Mutating a nanobody against a DUF4375 domain

The surface this nanobody covers is a patchwork of helices and loops, with charged, polar and aromatic side chains, on a DUF4375 domain-containing protein from Micromonosporaceae. All structures and binding outcomes here come from computation, and none from an assay.

Target: MYEPDKSRTLEEIEDDYWGEPPTDATRLISTAYALHKQPIGALGVEGLRLLISQQIGLEALVPVALDQIERDPLAEGDFYPGDLLDALMRRVPESHWQAHEDQRARVRTVAESLDPEETFDLLYARATEFLSR

Starting nanobody: QVQLVESGGGVVQAGGSLRLSCAASGSVSSIERMAWYRQAPGNVRRLVAAIVPDLNYTNYEDSVRGRFTISRDNAENTVSLQMNSLKPEDTAIYYCNVYLVSEDGYYEYESWGQGTQVTVSS

A model of the two together, with the target as the first chain:
């Protein structure tokens, strides 16, 4: 199982240095540039949710996000309880899961663990759909 | 693209009420979250209240819980913030925000209103 060095930044891990954001960057873009320069272990739930929702750094960040949802399946960034898990299920492309079946299995295990009484109906339905793939 | 039109700001005496409104137009079916943020002078923009319609979920900053109510009119794609029992510390520019999902479902982006001033005098 791959475990990225959490003290490193995405730009270091990927050898892909973005420089400064465009002067007309939106708040979302400027935030992504800033997060790209943070150690991946320091991103927090919202940092992970945001970058994964932008298809940024999936190889390094999905394992880190899995650690978070395994500790708390309903880990909450800025949006709602379970928004990190929801991003993993909806924003990570199938090609990533095909290349990383062990990571798919970890998400499946978390999805199976959801308590329907503590999980939004729609999120629970999305987990059920993920398990049917 | 989504366009946001805000209204309802103004000056009000402490203890009073205001109702902010934000009408969304354009690609509104892609909106997954609507929110109000505020920014007091010298401070960063902070979340006040948000609504995630598909989850029937709302959340509030602790200092406004019980005083402010966020609601959505699905027919009008309008989000409102009812602000009761206003205090001088509620004085700020209030911004409407939406998060949208791309057509392919893989990306998010956001749109902001221009802001509306709320001033609460003691």
């Amino acid at each position: 199982m791959y475990e990225p060095d959490k003290s490193r930044t995405l730009e270091e891990i990927e050898d892909d240095y973005w420089g400064e954001p465009p002067t007309d960057a939106t708040r979302l873009i400027s935030t992504a540039y800033a997060l790209h320069k943070q150690p991946i272990g320091a991103l927090g739930v919202e940092g992970l949710r945001l970058l994964i929702s932008q298809q940024i750094g999936l190889e390094a960040l999905v394992p880190v996000a899995l650690d978070q949802i395994e500790r708390d399946p309903l880990a909450e960034g800025d949006f709602y309880p379970g928004d990190l898990l929801d991003a993993l299920m909806r924003r990570v492309p199938e090609s990533h899961w095909q290349a990383h079946e062990d990571q798919r299995a970890r998400v499946r295990t978390v999805a199976e663990s959801l308590d329907p009484e503590e999980t939004f109906d729609l999120l629970y339905a999305r987990a059920t759909e993920f398990l049917s793939r | 693209q989504v366009q946001l039109v805000e209204s309802g700001g103004g000056v009000v005496q402490a203890g009073g009420s205001l109702r902010l409104s934000c009408a969304a137009s354009g690609s509104v079916s892609s909106i997954e979250r609507m929110a109000w943020y505020r920014q007091a002078p010298g401070n960063v923009r902070r979340l006040v209240a948000a609504i995630v319609p598909d989850l029937n979920y709302t959340n509030y900053e602790d200092s406004v819980r019980g005083r402010f109510t966020i609601s959505r009119d699905n027919a009008e794609n309008t989000v409102s913030l009812q602000m009761n029992s206003l205090k001088p510390e509620d004085t700020a520019i209030y911004y409407c925000n939406v998060y949208l999902v791309s057509e392919d479902g893989y990306y998010e982006y956001e749109s902001w209103g221009q802001g509306t001033q709320v001033t609460v005098s003691s």

Numbering runs sequentially along each chain, without an antibody scheme. Mutations are always in the binder, and each candidate is built on and compared with the current lead, initially the starting nanobody.

1. With E32R/E108K, predicted binding drops sharply. E32 in CDR1 forms salt bridges with target R90 and R91, and E108 in CDR3 with target R49 and R91. The candidate has no reliable docked position. Positive charges facing these arginines probably repel them, though the two reversals cannot be judged separately.

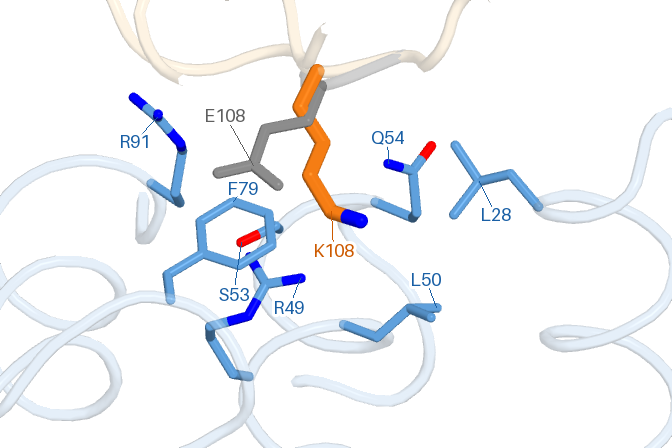
E108K on the earlier pose near target R49, Q54 and R91, with the old side chain gray, the new one orange and target residues blue. The close-ups each come from a single predicted structure, whose polar contacts are dashed; the description keeps to bonds found in a majority of the models.

2. Once Y109H/E110L is present, the modelled hold on the target loosens greatly. In CDR3, Y109 only grazes target L28, whereas E110 pairs with target R27 and hydrogen-bonds to the L28 backbone. No convincing complex remains. Leucine can make neither polar interaction, so E110L is the likelier cause.

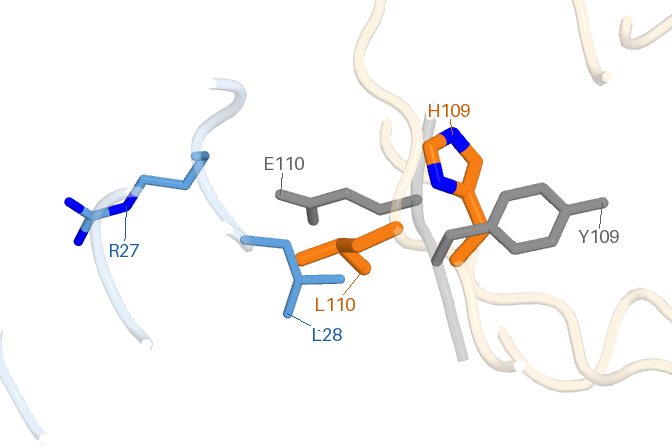
Y109H/E110L beside target R27 and L28.

3. The R33F substitution greatly reduces predicted affinity. R33 in CDR1 lies against target F79, and with phenylalanine there the binder cannot be placed with confidence. An aromatic partner might seem to suit F79, and that contact alone does not explain the loss.

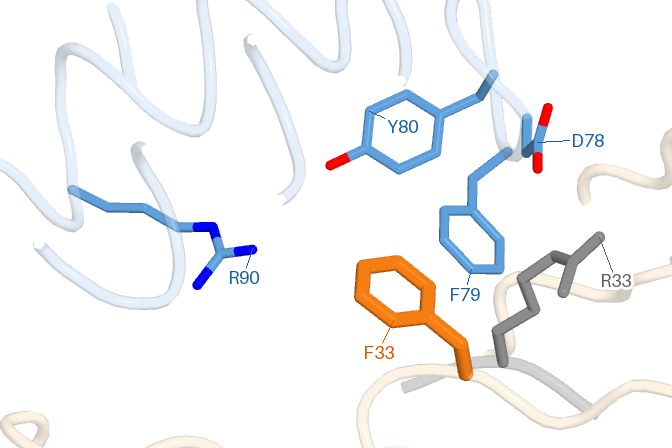
R33F among target D78, F79, Y80 and R90.

4. Y99K makes little difference to predicted complex formation. Y99 in CDR3 hydrogen-bonds to target R27 and rests on F79. Lysine keeps the F79 contact and forms salt bridges with target E46 and D78, but the binder shifts and its E32 loses R90 and R91. The exchange appears to even out, and the lead stands.

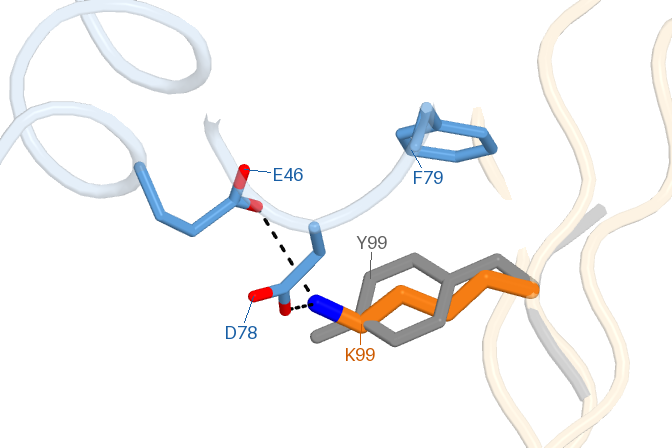
Y99K near target E46, D78 and F79, with the old binder laid onto the new pose.

5. Computed binding for Y57F is weaker than for the current lead. Phenylalanine at this CDR2 position still sits against target Y80, P81 and F120, but cannot hydrogen-bond to target E76. Only the hydroxyl is gone, so that bond probably matters.

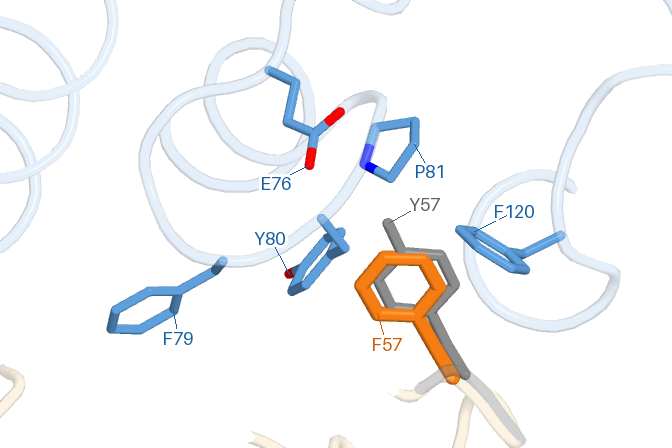
Y57F with target E76, Y80, P81 and F120.

6. With L55I, predicted binding goes down. Both side chains at this CDR2 position touch target Y80, F120 and L122, and binder Y37 even gains contact with target R27. The contacts do not account for the result; perhaps branching near the backbone fits this hydrophobic patch less well.

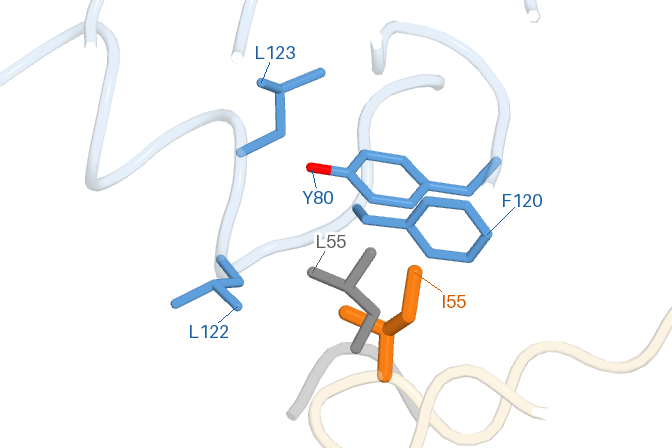
L55I against target Y80, F120, L122 and L123.

7. Given Y57V, the binder's grip is expected to loosen greatly. Valine lacks both the hydroxyl that reaches target E76 and the ring that covers Y80, P81 and F120, and no dependable pose emerges. Since phenylalanine costs less, the ring seems to contribute in its own right.

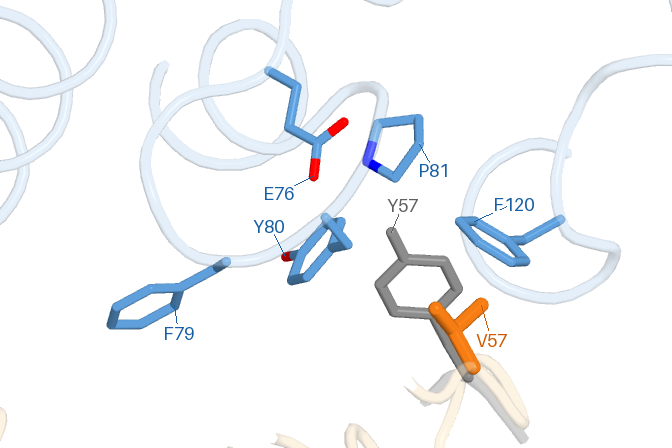
Y57V on the earlier pose, near target E76, Y80, P81 and F120.

8. E108I/E110D enhances predicted affinity and becomes the current lead. I108 gives up the salt bridges to target R49 and R91, but keeps the backbone hydrogen bond to Q54 and leans against R91. The shorter D110 trades the R27 salt bridge for hydrogen bonds to target T26 and the R27 backbone, while keeping the one to the L28 backbone. Elsewhere, binder D54 gains a salt bridge to target R126 and E32 loses its bridge to R91. A snugger fit may outweigh the lost charge pairs, but neither mutation can take sole credit.

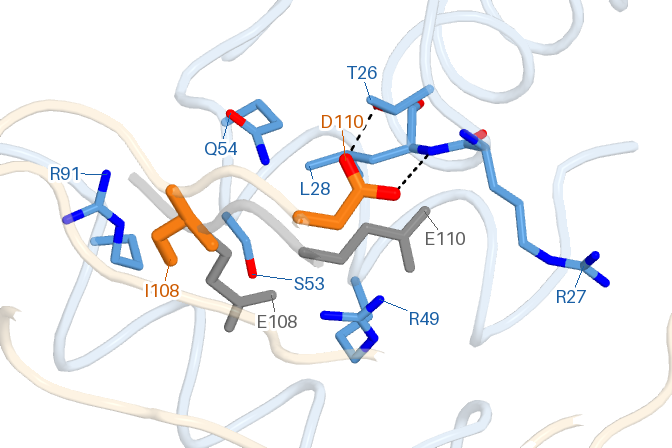
E108I/E110D with target T26, R27, L28, R49, Q54 and R91.

9. Y107F leaves predicted complex formation about the same and is not kept. In the current lead this CDR3 tyrosine only brushes target R91, as does phenylalanine, so its hydroxyl seems dispensable.

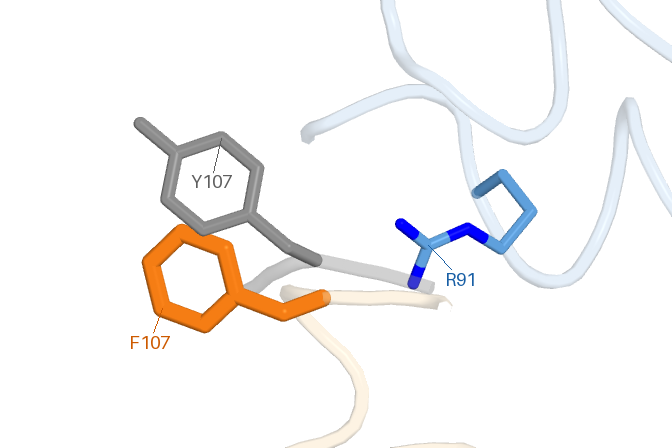
Y107F beside target R91.

10. Modelled binding for E32Q/D110F falls far below that of the current lead, with no credible complex. Glutamine removes the charge that pairs with target R90. Phenylalanine puts a bulky ring where aspartate hydrogen-bonds to target T26 and the backbone of R27 and L28. Either could be responsible.

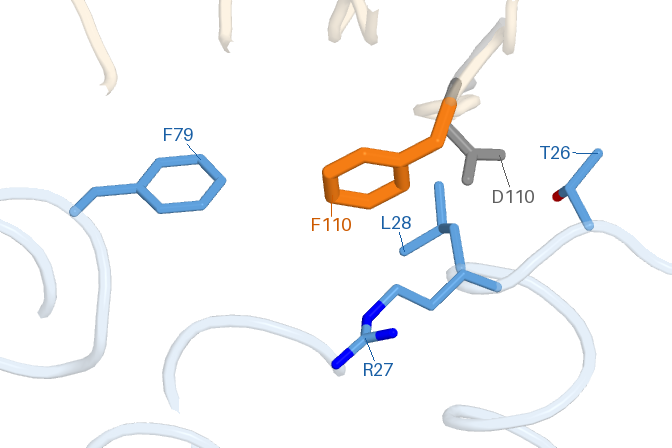
D110F on the earlier pose, near target T26, R27 and L28.

11. With L55T/Y99T, predicted binding falls steeply. L55 sits against target Y80, F120 and L122, and Y99 in this lead against L28 and F79. The candidate finds no trustworthy placement, plausibly because small, polar threonines cover these hydrophobic surfaces poorly.

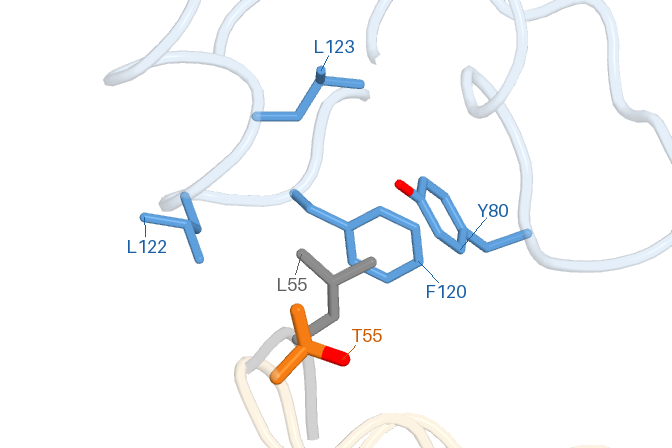
L55T on the earlier pose, near target Y80, F120 and L122.

12. When E32Q/D54M is introduced, the computed hold weakens greatly and the docking becomes uncertain. The mutations remove the acids that pair with target R90 and, in CDR2, with R126. E32Q has now appeared in two large losses, which casts suspicion on it without isolating it.

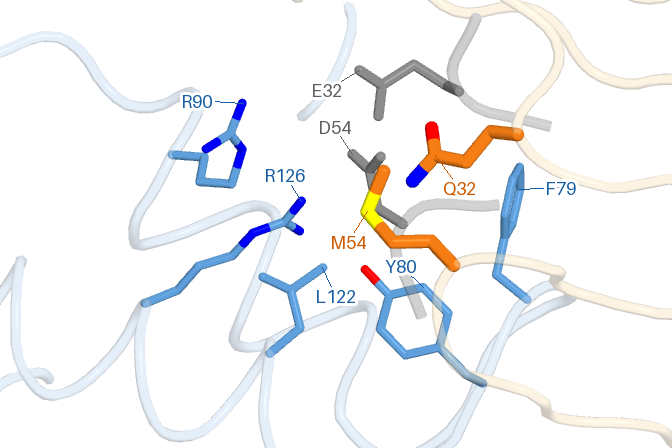
E32Q/D54M with target F79, Y80, R90, L122 and R126.

13. L55M/G105N is roughly neutral for predicted affinity, so the lead stays. Methionine preserves the contacts with target Y80, F120 and L122, perhaps because, like leucine, it is hydrophobic and unbranched near the backbone. N105 in CDR3 keeps glycine's backbone hydrogen bond to target R91. Binder D54 loses its bridge to R126 while Y57 gains contact with F79.

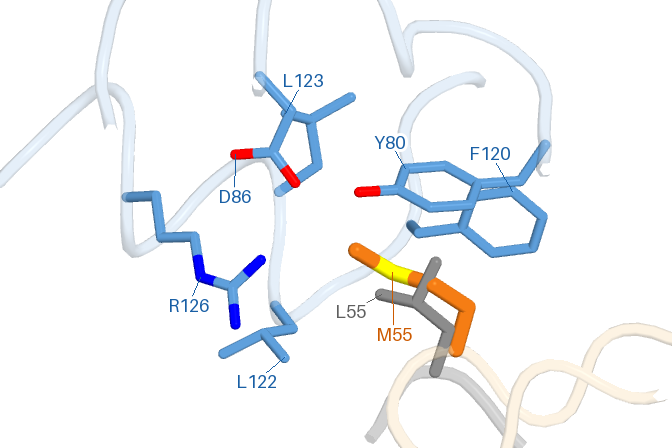
L55M among target Y80, F120, L122 and R126.

14. Y99I/D110E brings no real change in predicted complex formation and is set aside. I99 keeps target F79 but loses L28. E110 still hydrogen-bonds to the L28 backbone, though not to T26 or the R27 backbone. Contacts around target R91 reshuffle, with binder E32 regaining its salt bridge there. Either acid seems workable at position 110, at least in this combination.

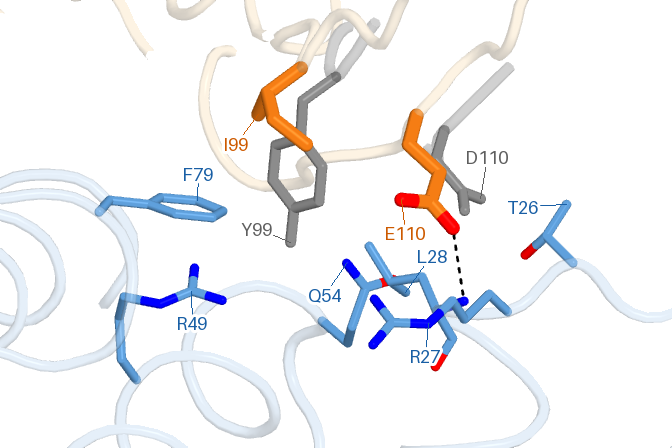
Y99I/D110E near target T26, R27, L28 and F79.

15. Predicted binding for E32F/I108V is much weaker than for the current lead. Both new side chains settle against target F79. Position 32 loses its salt bridge to R90, and position 108 its hold on Q54 and R91. Binder V52 and D54 also come away from the target, so the added hydrophobic contact apparently cannot make up for a wider disruption.

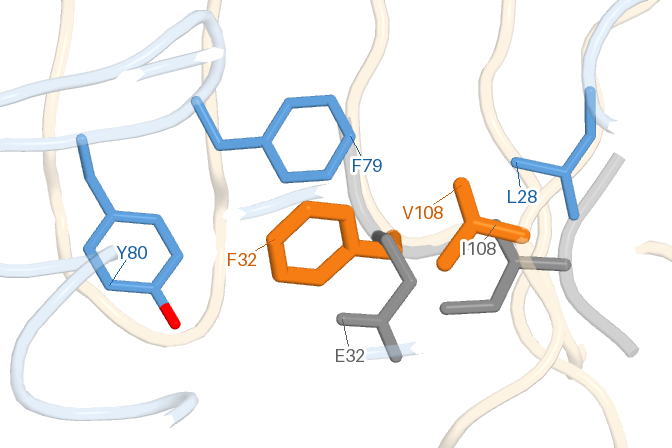
E32F/I108V near target L28, F79 and Y80, with the old binder laid onto the new pose.

16. With N59I/Y99K, computed binding drops sharply and no clear pose survives. N59 in CDR2 only skims target D78, while Y99 rests on L28 and F79. Lysine at 99 is tolerated in the starting design, with a shift in pose. The current lead may not accommodate that shift, or N59I may be the problem.

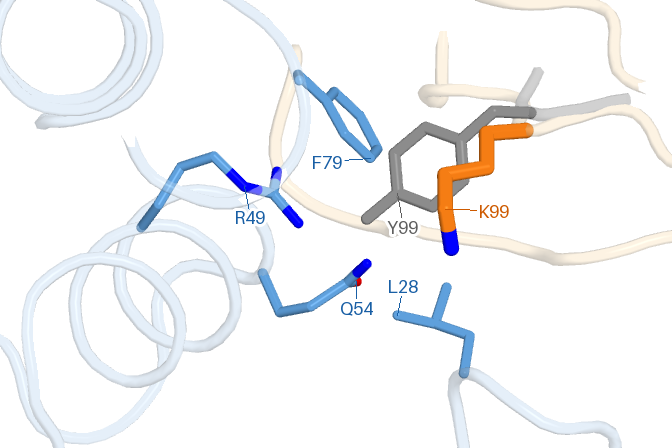
Y99K on the earlier pose, near target L28, R49, Q54 and F79.

17. With G105L in place, the modelled grip holds about steady, and the lead is unchanged. The hydrogen bond to target R91 persists, although binder I108 loses touch with that arginine. Because the bond comes from the backbone, the side chain probably matters little, as asparagine also suggests.

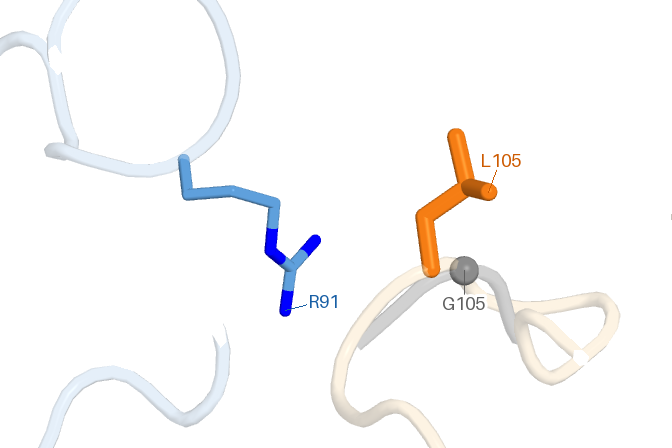
G105L beside target R91.

18. The V101D substitution raises predicted affinity and is carried forward. In the current lead, V101 in CDR3 has no steady target contact, whereas aspartate forms salt bridges with both target R90 and R91. Binder E32 also regains R91 and touches F79, while D54 loses its bridge to R126. An extra acid facing the arginine pair is the likely source of this gain.

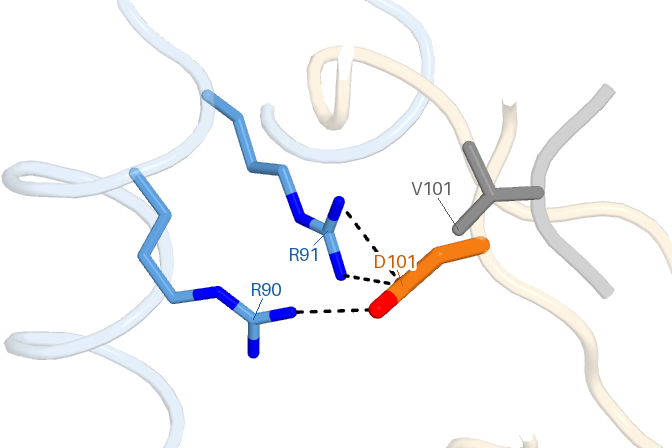
V101D with target R90 and R91.

The best design overall carries V101D/E108I/E110D. It is predicted to bind far better than the starting nanobody, with a confidently modelled interface.

Final nanobody: QVQLVESGGGVVQAGGSLRLSCAASGSVSSIERMAWYRQAPGNVRRLVAAIVPDLNYTNYEDSVRGRFTISRDNAENTVSLQMNSLKPEDTAIYYCNVYLDSEDGYYIYDSWGQGTQVTVSS

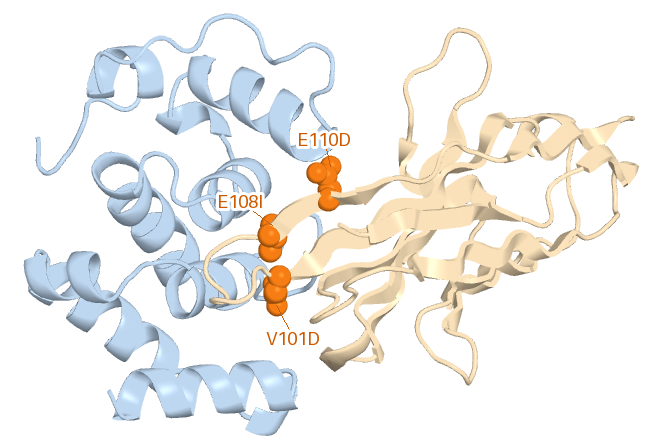
The final complex, with the target pale blue, the binder pale orange and side chains that differ from the start as orange spheres.

The predictions favor a binder that meets target R90 and R91 with acids, here E32 and D101. The hydrophobic patch of target Y80, P81, F120 and L122 is best served by leucine at binder position 55, with methionine apparently tolerated, and by tyrosine at 57, whose hydroxyl also reaches target E76. Target F79 is covered by binder R33, Y99 and I108, the last also hydrogen-bonding through its backbone to target Q54. At 110, an acid that can hydrogen-bond to the backbone around target L28 is favored. Position 105 tolerates varied side chains, and 107 can do without its hydroxyl.

The predictions disfavor isoleucine at 55, phenylalanine at 33, and loss of the hydroxyl or ring at 57. On the evidence of paired mutations only, it also seems best to avoid positive charges facing the target's arginines, removal of the acid at 32, threonines at 55 and 99, and hydrophobic side chains at 110.